A phenylalanine at the end of a helix stood out in this site on a peptidoglycan-binding protein from Rhodospirillales. The starting design, a 75-residue minibinder, surrounded its aromatic ring with side chains from its second and third helices. All structures and changes in binding described here came from computation, not experiment.

The target sequence: MNRSLFAAFLAATAFAAPAYAACPTDSMTPDMYFAYVEGIQKTLTEQGFRPGVIDGKIGPNTRSAIRAYQKAAKLPVDGCPTQELLDHINFSQPKVYGPGKR

The starting binder: MLEEFREQLKNMGDSPEAKKTLFENMMAYARYLRKELERLEASGSGSAAEIEEVRRKKRELREIFFKFFEKIRSQ

Modelled complex:
């Protein structure tokens, strides 16, 4: 208990709850990242997951839809629009569908 | 369509508009190929050769996607 106490004080200053875990962006420009997220939102919608508005923004509905896809696909469930997610949602077999596809 | 994507990837500079457009077109084609495979598999009229041709296109498109992301990370 003698080495790392000052780290606890810093955590207490964060008043805004980070509603989302930090996701890697792969060093994309903002415009490219916007198109990346929008493309994932379109594909999730077509597969019956509910990401909300297709606006290229990572909101709570988009994270929830990503988590639902990841759970159904047996991927790590992190809610992030990773390249692994994009590869899986576009190219994997067997196909994965959300409840809205029925 | 795949040769057009390869040509565009080869000639793509670091223009944000060119990167965005190519990516959007590749995503649309990926969704098209997915629907086409579903049609062929569900109809029972899709021959094994027709199904394999769509799967070959999906594999090639996947390779173009990987090269695309490799290129934009190097820029």
């Amino acid at each position: 208990m003698n080495r790392s106490l000052f780290a606890a004080f810093l955590a207490a200053t964060a008043f805004a709850a980070p509603a989302y875990a930090a996701c890697p962006t792969d060093s994309m420009t903002p415009d490219m990242y916007f198109a990346y997220v929008e493309g994932i939102q379109k594909t999730l919608t077509e597969q019956g997951f509910r990401p909300g508005v297709i606006d290229g923004k990572i909101g709570p509905n988009t994270r929830s839809a990503i988590r639902a896809y990841q759970k159904a696909a047996k991927l790590p469930v992190d809610g992030c629009p990773t390249q692994e997610l994009l590869d899986h949602i576009n190219f994997s077999q067997p196909k994965v569908y959300g409840p809205g596809k029925r | 369509m795949l040769e057009e994507f390869r040509e565009q990837l080869k000639n793509m500079g670091d223009s944000p508009e060119a990167k965005k457009t190519l990516f959007e077109n590749m995503m649309a084609y990926a969704r098209y190929l997915r629907k086409e495979l579903e049609r062929l598999e569900a109809s029972g009229s899709g021959s094994a050769a027709e199904i394999e041709e769509v799967r070959r296109k999906k594999r090639e498109l996947r390779e173009i996607f990987f090269k695309f992301f490799e290129k934009i990370r190097s820029q």

That phenylalanine was the target's F91. Each candidate was made from, and compared with, the best design so far, called the baseline.

## Candidate 1: F68→K

The substitution F68→K, in the binder's third helix, was predicted to impair binding severely. F68 had rested against the target's M32, and with lysine there the binder could not be placed reliably. A charged group was probably a poor partner for a greasy methionine.

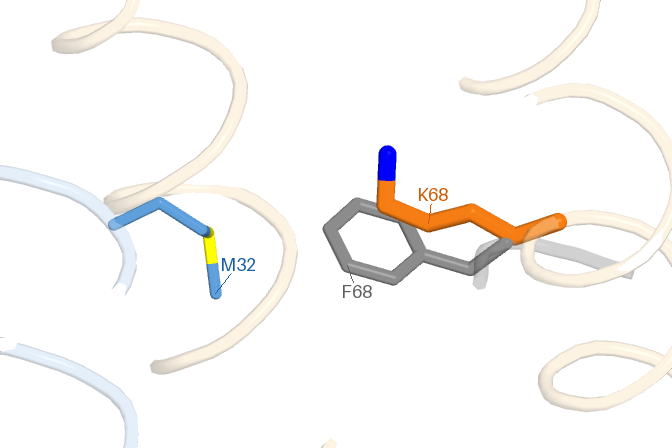
F68→K, overlaid on the earlier pose near target M32, with the old side chain gray, the new one orange and the target blue. These views use one predicted model apiece and draw its polar contacts as dashes; the discussion ignores those that don't recur across predictions.

## Candidate 2: M27→N

In the second helix, M27→N was also predicted to impair binding greatly. The methionine had lain against target G39, L86 and N90, while the variant had no trustworthy bound arrangement. Short, polar asparagine presumably could not fill the same space.

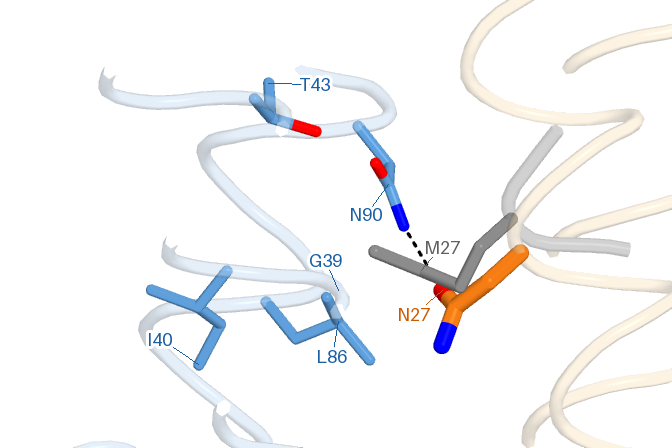
M27→N among target G39, I40, T43, L86 and N90.

## Candidate 3: K58→N

K58→N, in the third helix, impaired predicted binding. Lysine had only grazed target N90, F91 and Q93, whereas asparagine settled against F91, and binder R34 gained contact with target N90. These gains did not explain the result, though losing length or positive charge may have mattered.

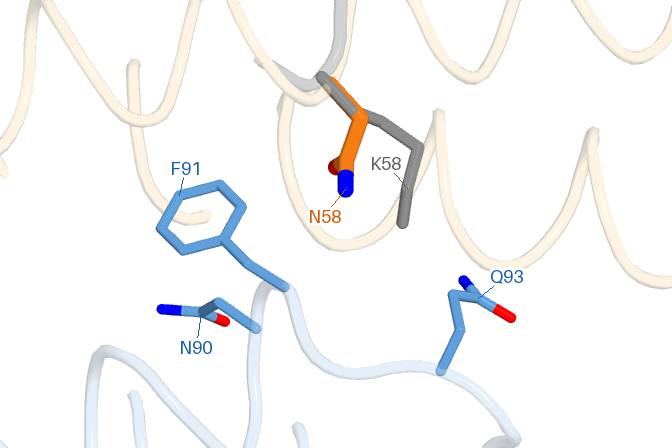
K58→N beside target N90, F91 and Q93.

## Candidate 4: E24→R and E38→Y

Together, the second-helix substitutions E24→R and E38→Y were predicted to improve binding, and both entered the baseline. Binder E24 had sat near the target's own E38, and arginine turned that pairing of like charges into a salt bridge. At binder position 38, glutamate had touched target K95 and hydrogen-bonded to Y97, while tyrosine leaned against Y97. Neither substitution was tried alone, so the credit could not be divided.

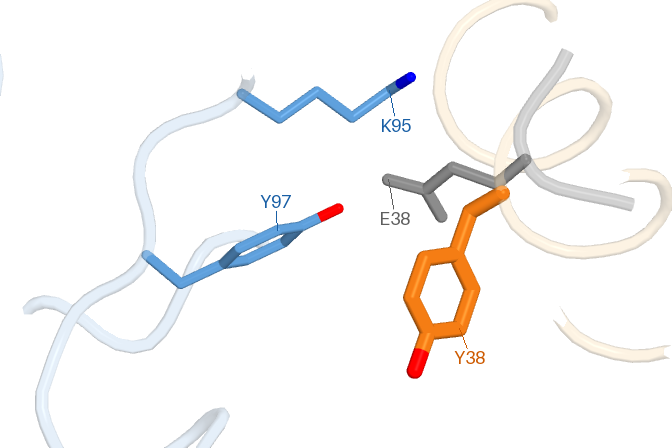
The binder's E38→Y with target K95 and Y97.

## Candidate 5: L61→R

Predicted binding was badly impaired by L61→R in the third helix. Leucine had pressed against target F91, but arginine hardly reached it, and binder R31 stopped packing against target E46. The ring seemed to need a well-fitted nonpolar neighbor here.

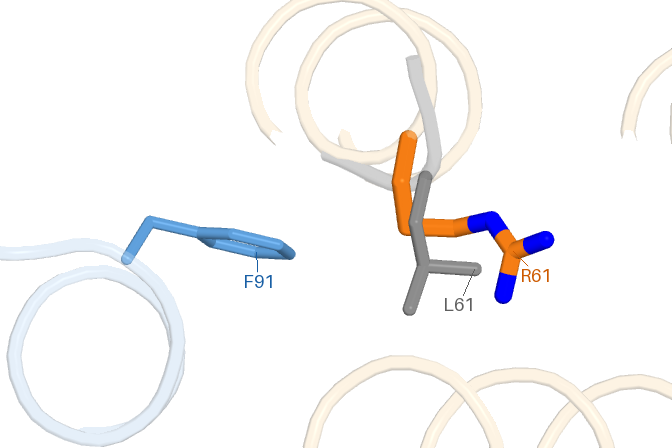
L61→R next to target F91.

## Candidate 6: R31→M

R31→M, in the second helix, left predicted binding about the same and was not kept. Arginine had touched target K42, T43 and E46, forming a salt bridge with E46, while methionine kept only the packing on E46. Elsewhere, binder R62 gained packing with target D87, and binder R34 lost it with target Q47. Relief from repulsion near K42 may have offset the lost bridge.

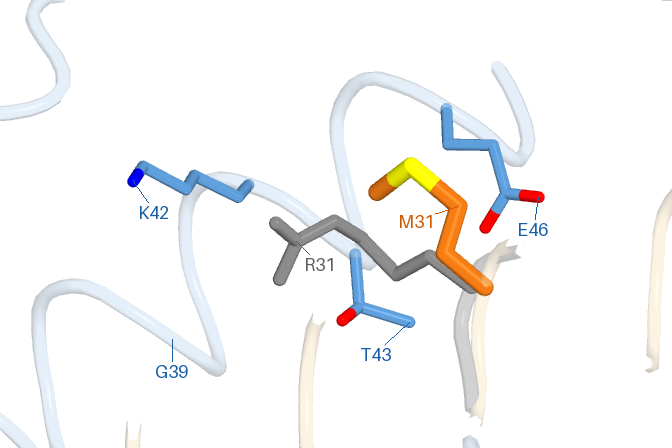
R31→M with target G39, K42, T43 and E46.

## Candidate 7: K19→Q

The second-helix substitution K19→Q was predicted to improve binding and joined the baseline. Both lysine and glutamine merely brushed target M32. The change removed a positive charge at the edge of the interface, but the contacts offered no explanation for the gain.

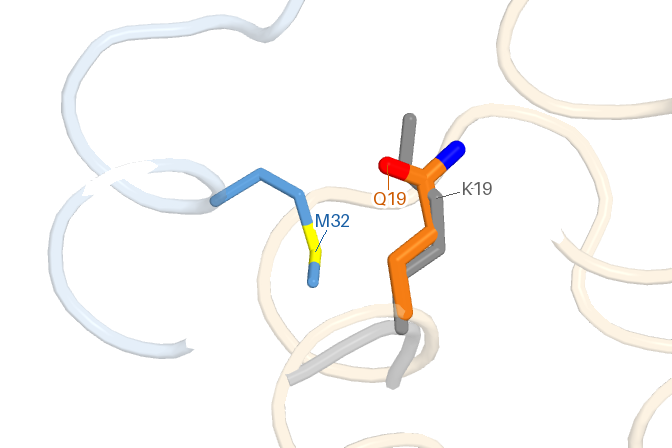
K19→Q near target M32.

## Candidate 8: L61→F

L61→F was predicted to impair binding sharply. Phenylalanine still met target F91, as leucine had, but binder K58 lost a hydrogen bond that it made in this baseline to the backbone of target N90. Since arginine had also fared badly here, leucine's compact shape probably mattered along with its nonpolar character.

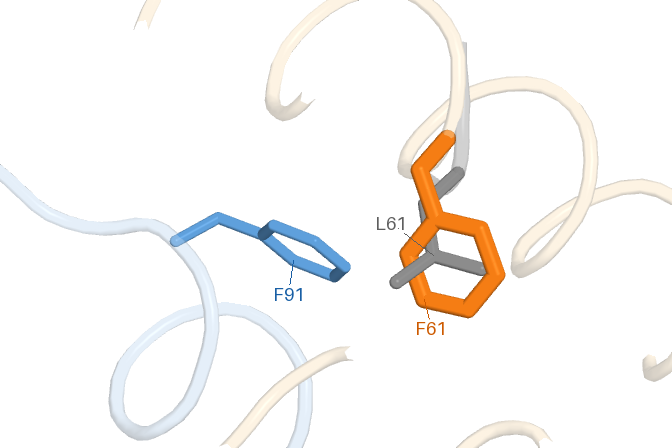
L61→F beside target F91.

## Candidate 9: K20→Y

With K20→Y in the second helix, modelled binding was impaired. Lysine had lain against target D31, whereas tyrosine shifted to A35, and binder R24 ended up near the like-charged target K42. A positive side chain may have suited the acidic D31 better than a bulky ring did.

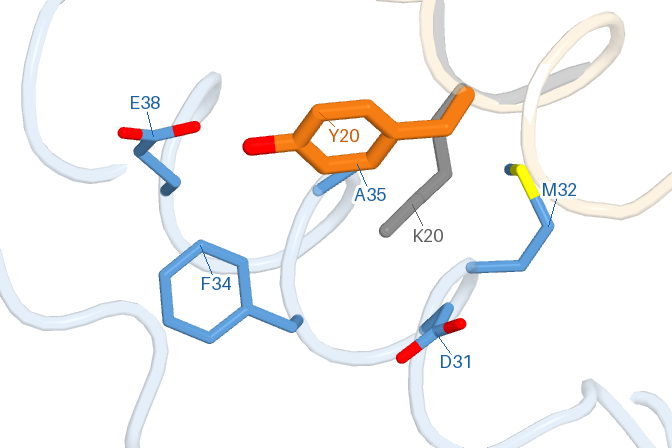
K20→Y with target D31, M32, F34, A35 and E38.

## Candidate 10: F66→W

Enlarging a third-helix ring through F66→W was predicted to impair binding. Phenylalanine had scarcely met target D87, while tryptophan contacted Q83 and D87 and hydrogen-bonded to the latter. However, binder R34 lost its packing with target Q47, binder K35 its salt bridge to target E46, and binder K58 its bond to the target's N90 backbone. Those losses apparently outweighed the local gain.

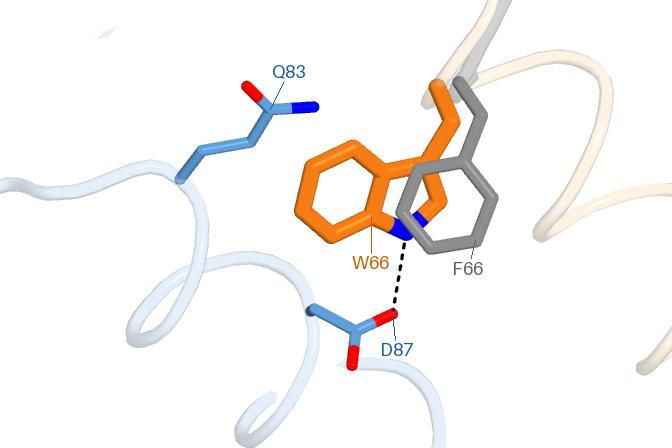
F66→W near target Q83 and D87.

## Candidate 11: K58→R

K58→R improved predicted binding and was carried forward. Where lysine had hydrogen-bonded to the backbone of target N90, arginine bonded to the backbones of N90, F91 and S92 and lay against F91 and P94. Its broad guanidinium group likely suited the carbonyl oxygens typically exposed where a helix ends. Binder L37 and Y38 also reached target P94, and binder K35 packed against target E46, although binder R31 lost its salt bridge there.

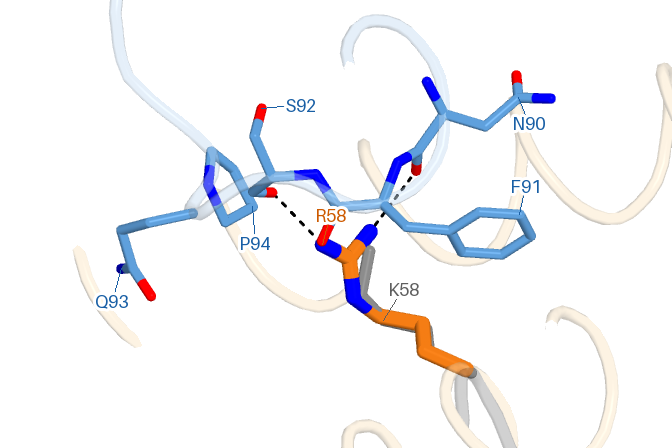
K58→R with target N90, F91, S92, Q93 and P94.

## Candidate 12: F23→L

In the second helix, F23→L was predicted to impair binding. The ring had spanned target M32, A35, Y36 and L86, but leucine reached only M32 and Y36. Binder Q19 picked up target M32, binder M27 traded target N90 for Y36 and I40, and binder L37 and Y38 let go of target P94. Leucine appeared too small to cover this patch.

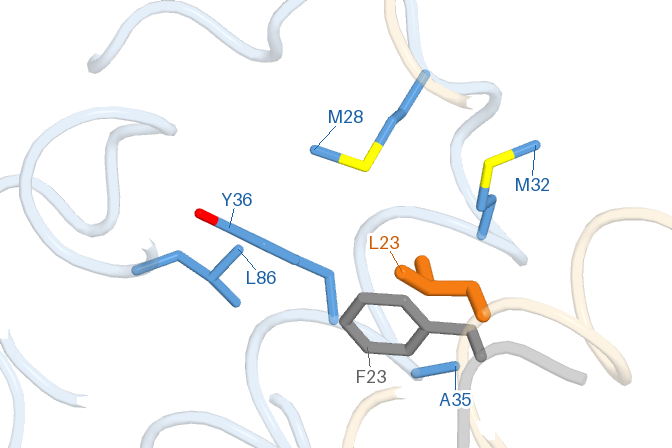
F23→L among target M28, M32, A35, Y36 and L86.

## Candidate 13: I72→L

Predicted binding was essentially unchanged by I72→L, late in the third helix. Isoleucine had skimmed target M28, while leucine rested on M32. Binder F23 and F68 already covered that methionine, so further contact perhaps added little. The baseline kept isoleucine.

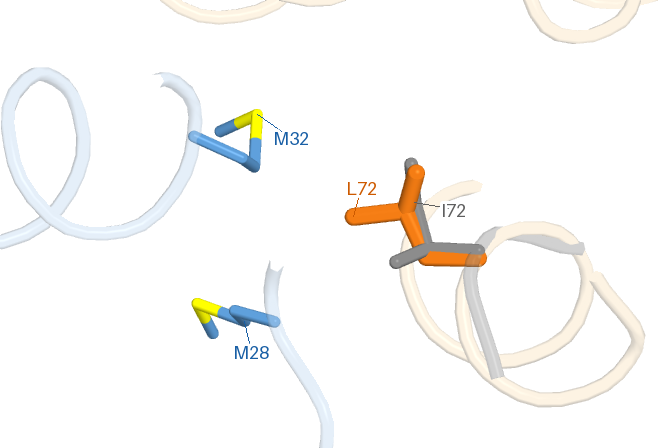
I72→L near target M28 and M32.

## Candidate 14: R73→A

R73→A, near the binder's C-terminus, made no appreciable difference to computed binding and was not adopted. Arginine's hydrogen bond to target Q83 disappeared, and alanine made no lasting contact. Peripheral hydrogen bonds compete with water, which may be why this one counted for little.

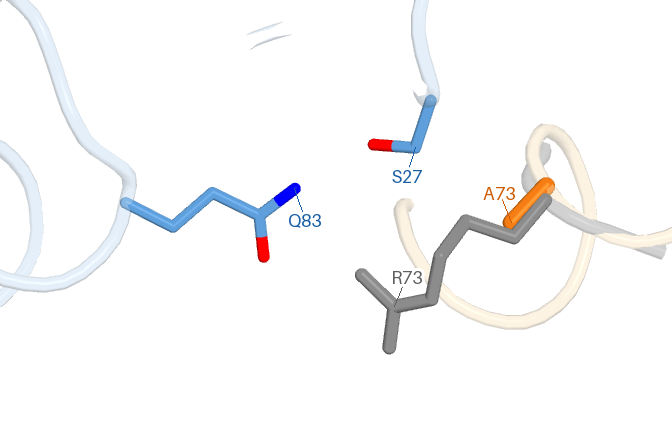
R73→A with target S27 and Q83.

## Candidate 15: R62→F

The third-helix substitution R62→F was predicted to impair binding. Phenylalanine preserved arginine's packing against target D87 and F91 but could not form its salt bridge to D87, and binder A30 lost touch with F91. The charge pairing probably contributed something that bulk alone could not replace.

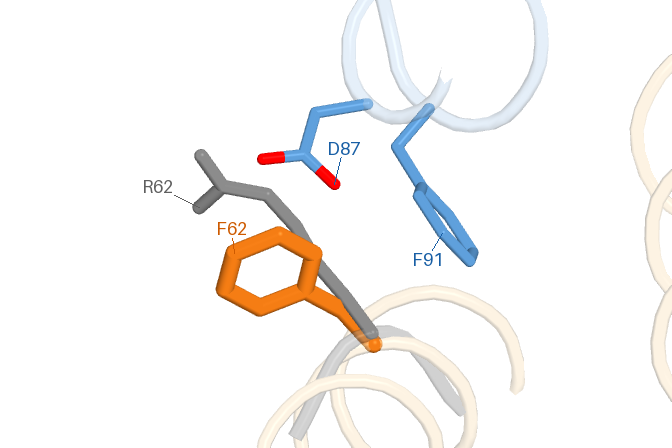
R62→F beside target D87 and F91.

## Candidate 16: R55→K

After R55→K in the third helix, predicted binding held about steady, and the baseline stayed as it was. Arginine had hydrogen-bonded to target Q93, whereas lysine found no consistent partner on the target. That bond to a loop residue seemed dispensable.

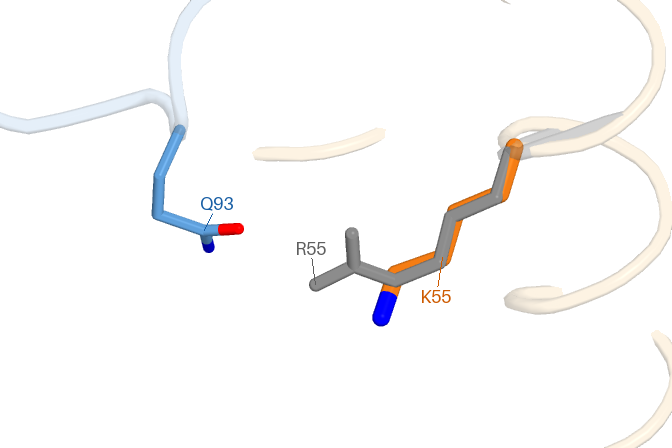
R55→K near target Q93.

## Candidate 17: M27→S

M27→S was predicted to impair binding. Serine held none of methionine's contacts with target G39, L86 and N90. Binder R31 regained its salt bridge to target E46, binder R34 hydrogen-bonded to target Q47 and binder I72 met target M32, but these did not compensate. As with asparagine, a short polar side chain likely left a gap.

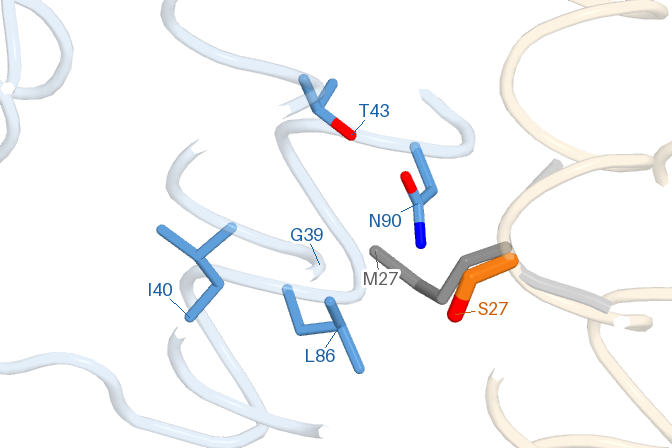
M27→S among target G39, I40, T43, L86 and N90.

## The final design

The best design was candidate 11, carrying K19→Q, E24→R, E38→Y and K58→R. It was predicted to bind far better than the start, and its interface was modelled with confidence.

Its sequence: MLEEFREQLKNMGDSPEAQKTLFRNMMAYARYLRKELYRLEASGSGSAAEIEEVRRKRRELREIFFKFFEKIRSQ

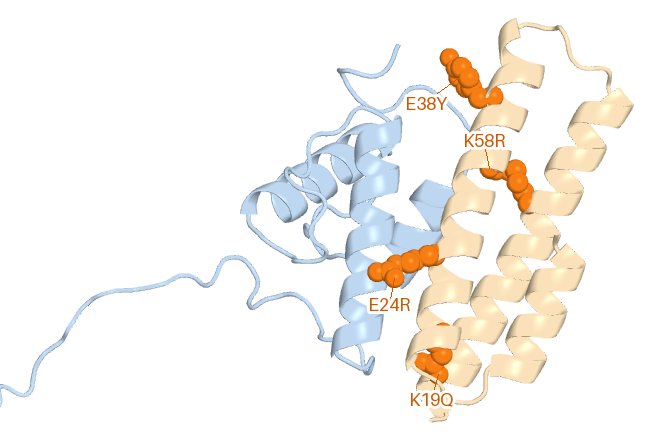
The final complex, with the target pale blue, the binder pale orange and the side chains that differ from the start as orange spheres.

## What this target wanted

The predictions favored a closely fitted nonpolar core on the binder: an aromatic F23 across target M32, A35, Y36 and L86, a long M27 reaching target G39 and L86, a compact L61 against target F91, and a hydrophobic F68 on target M32. Binder F65 and F69 also lay in this core but were never varied.

Around it, they favored arginine at binder position 58 for the target backbone from N90 to S92, arginine at 62 for target D87, and lysine over tyrosine at 20. Binder R24 and Y38 were favored as a pair, and Q19 for reasons that remained unclear. Binder positions 31, 55, 72 and 73 tolerated the substitutions tried.

The changes to avoid, according to the predictions, were positive charge at binder positions 61 or 68, shorter side chains at 23, 27 or 58, extra bulk at 61 or 66, and loss of the salt bridge at 62.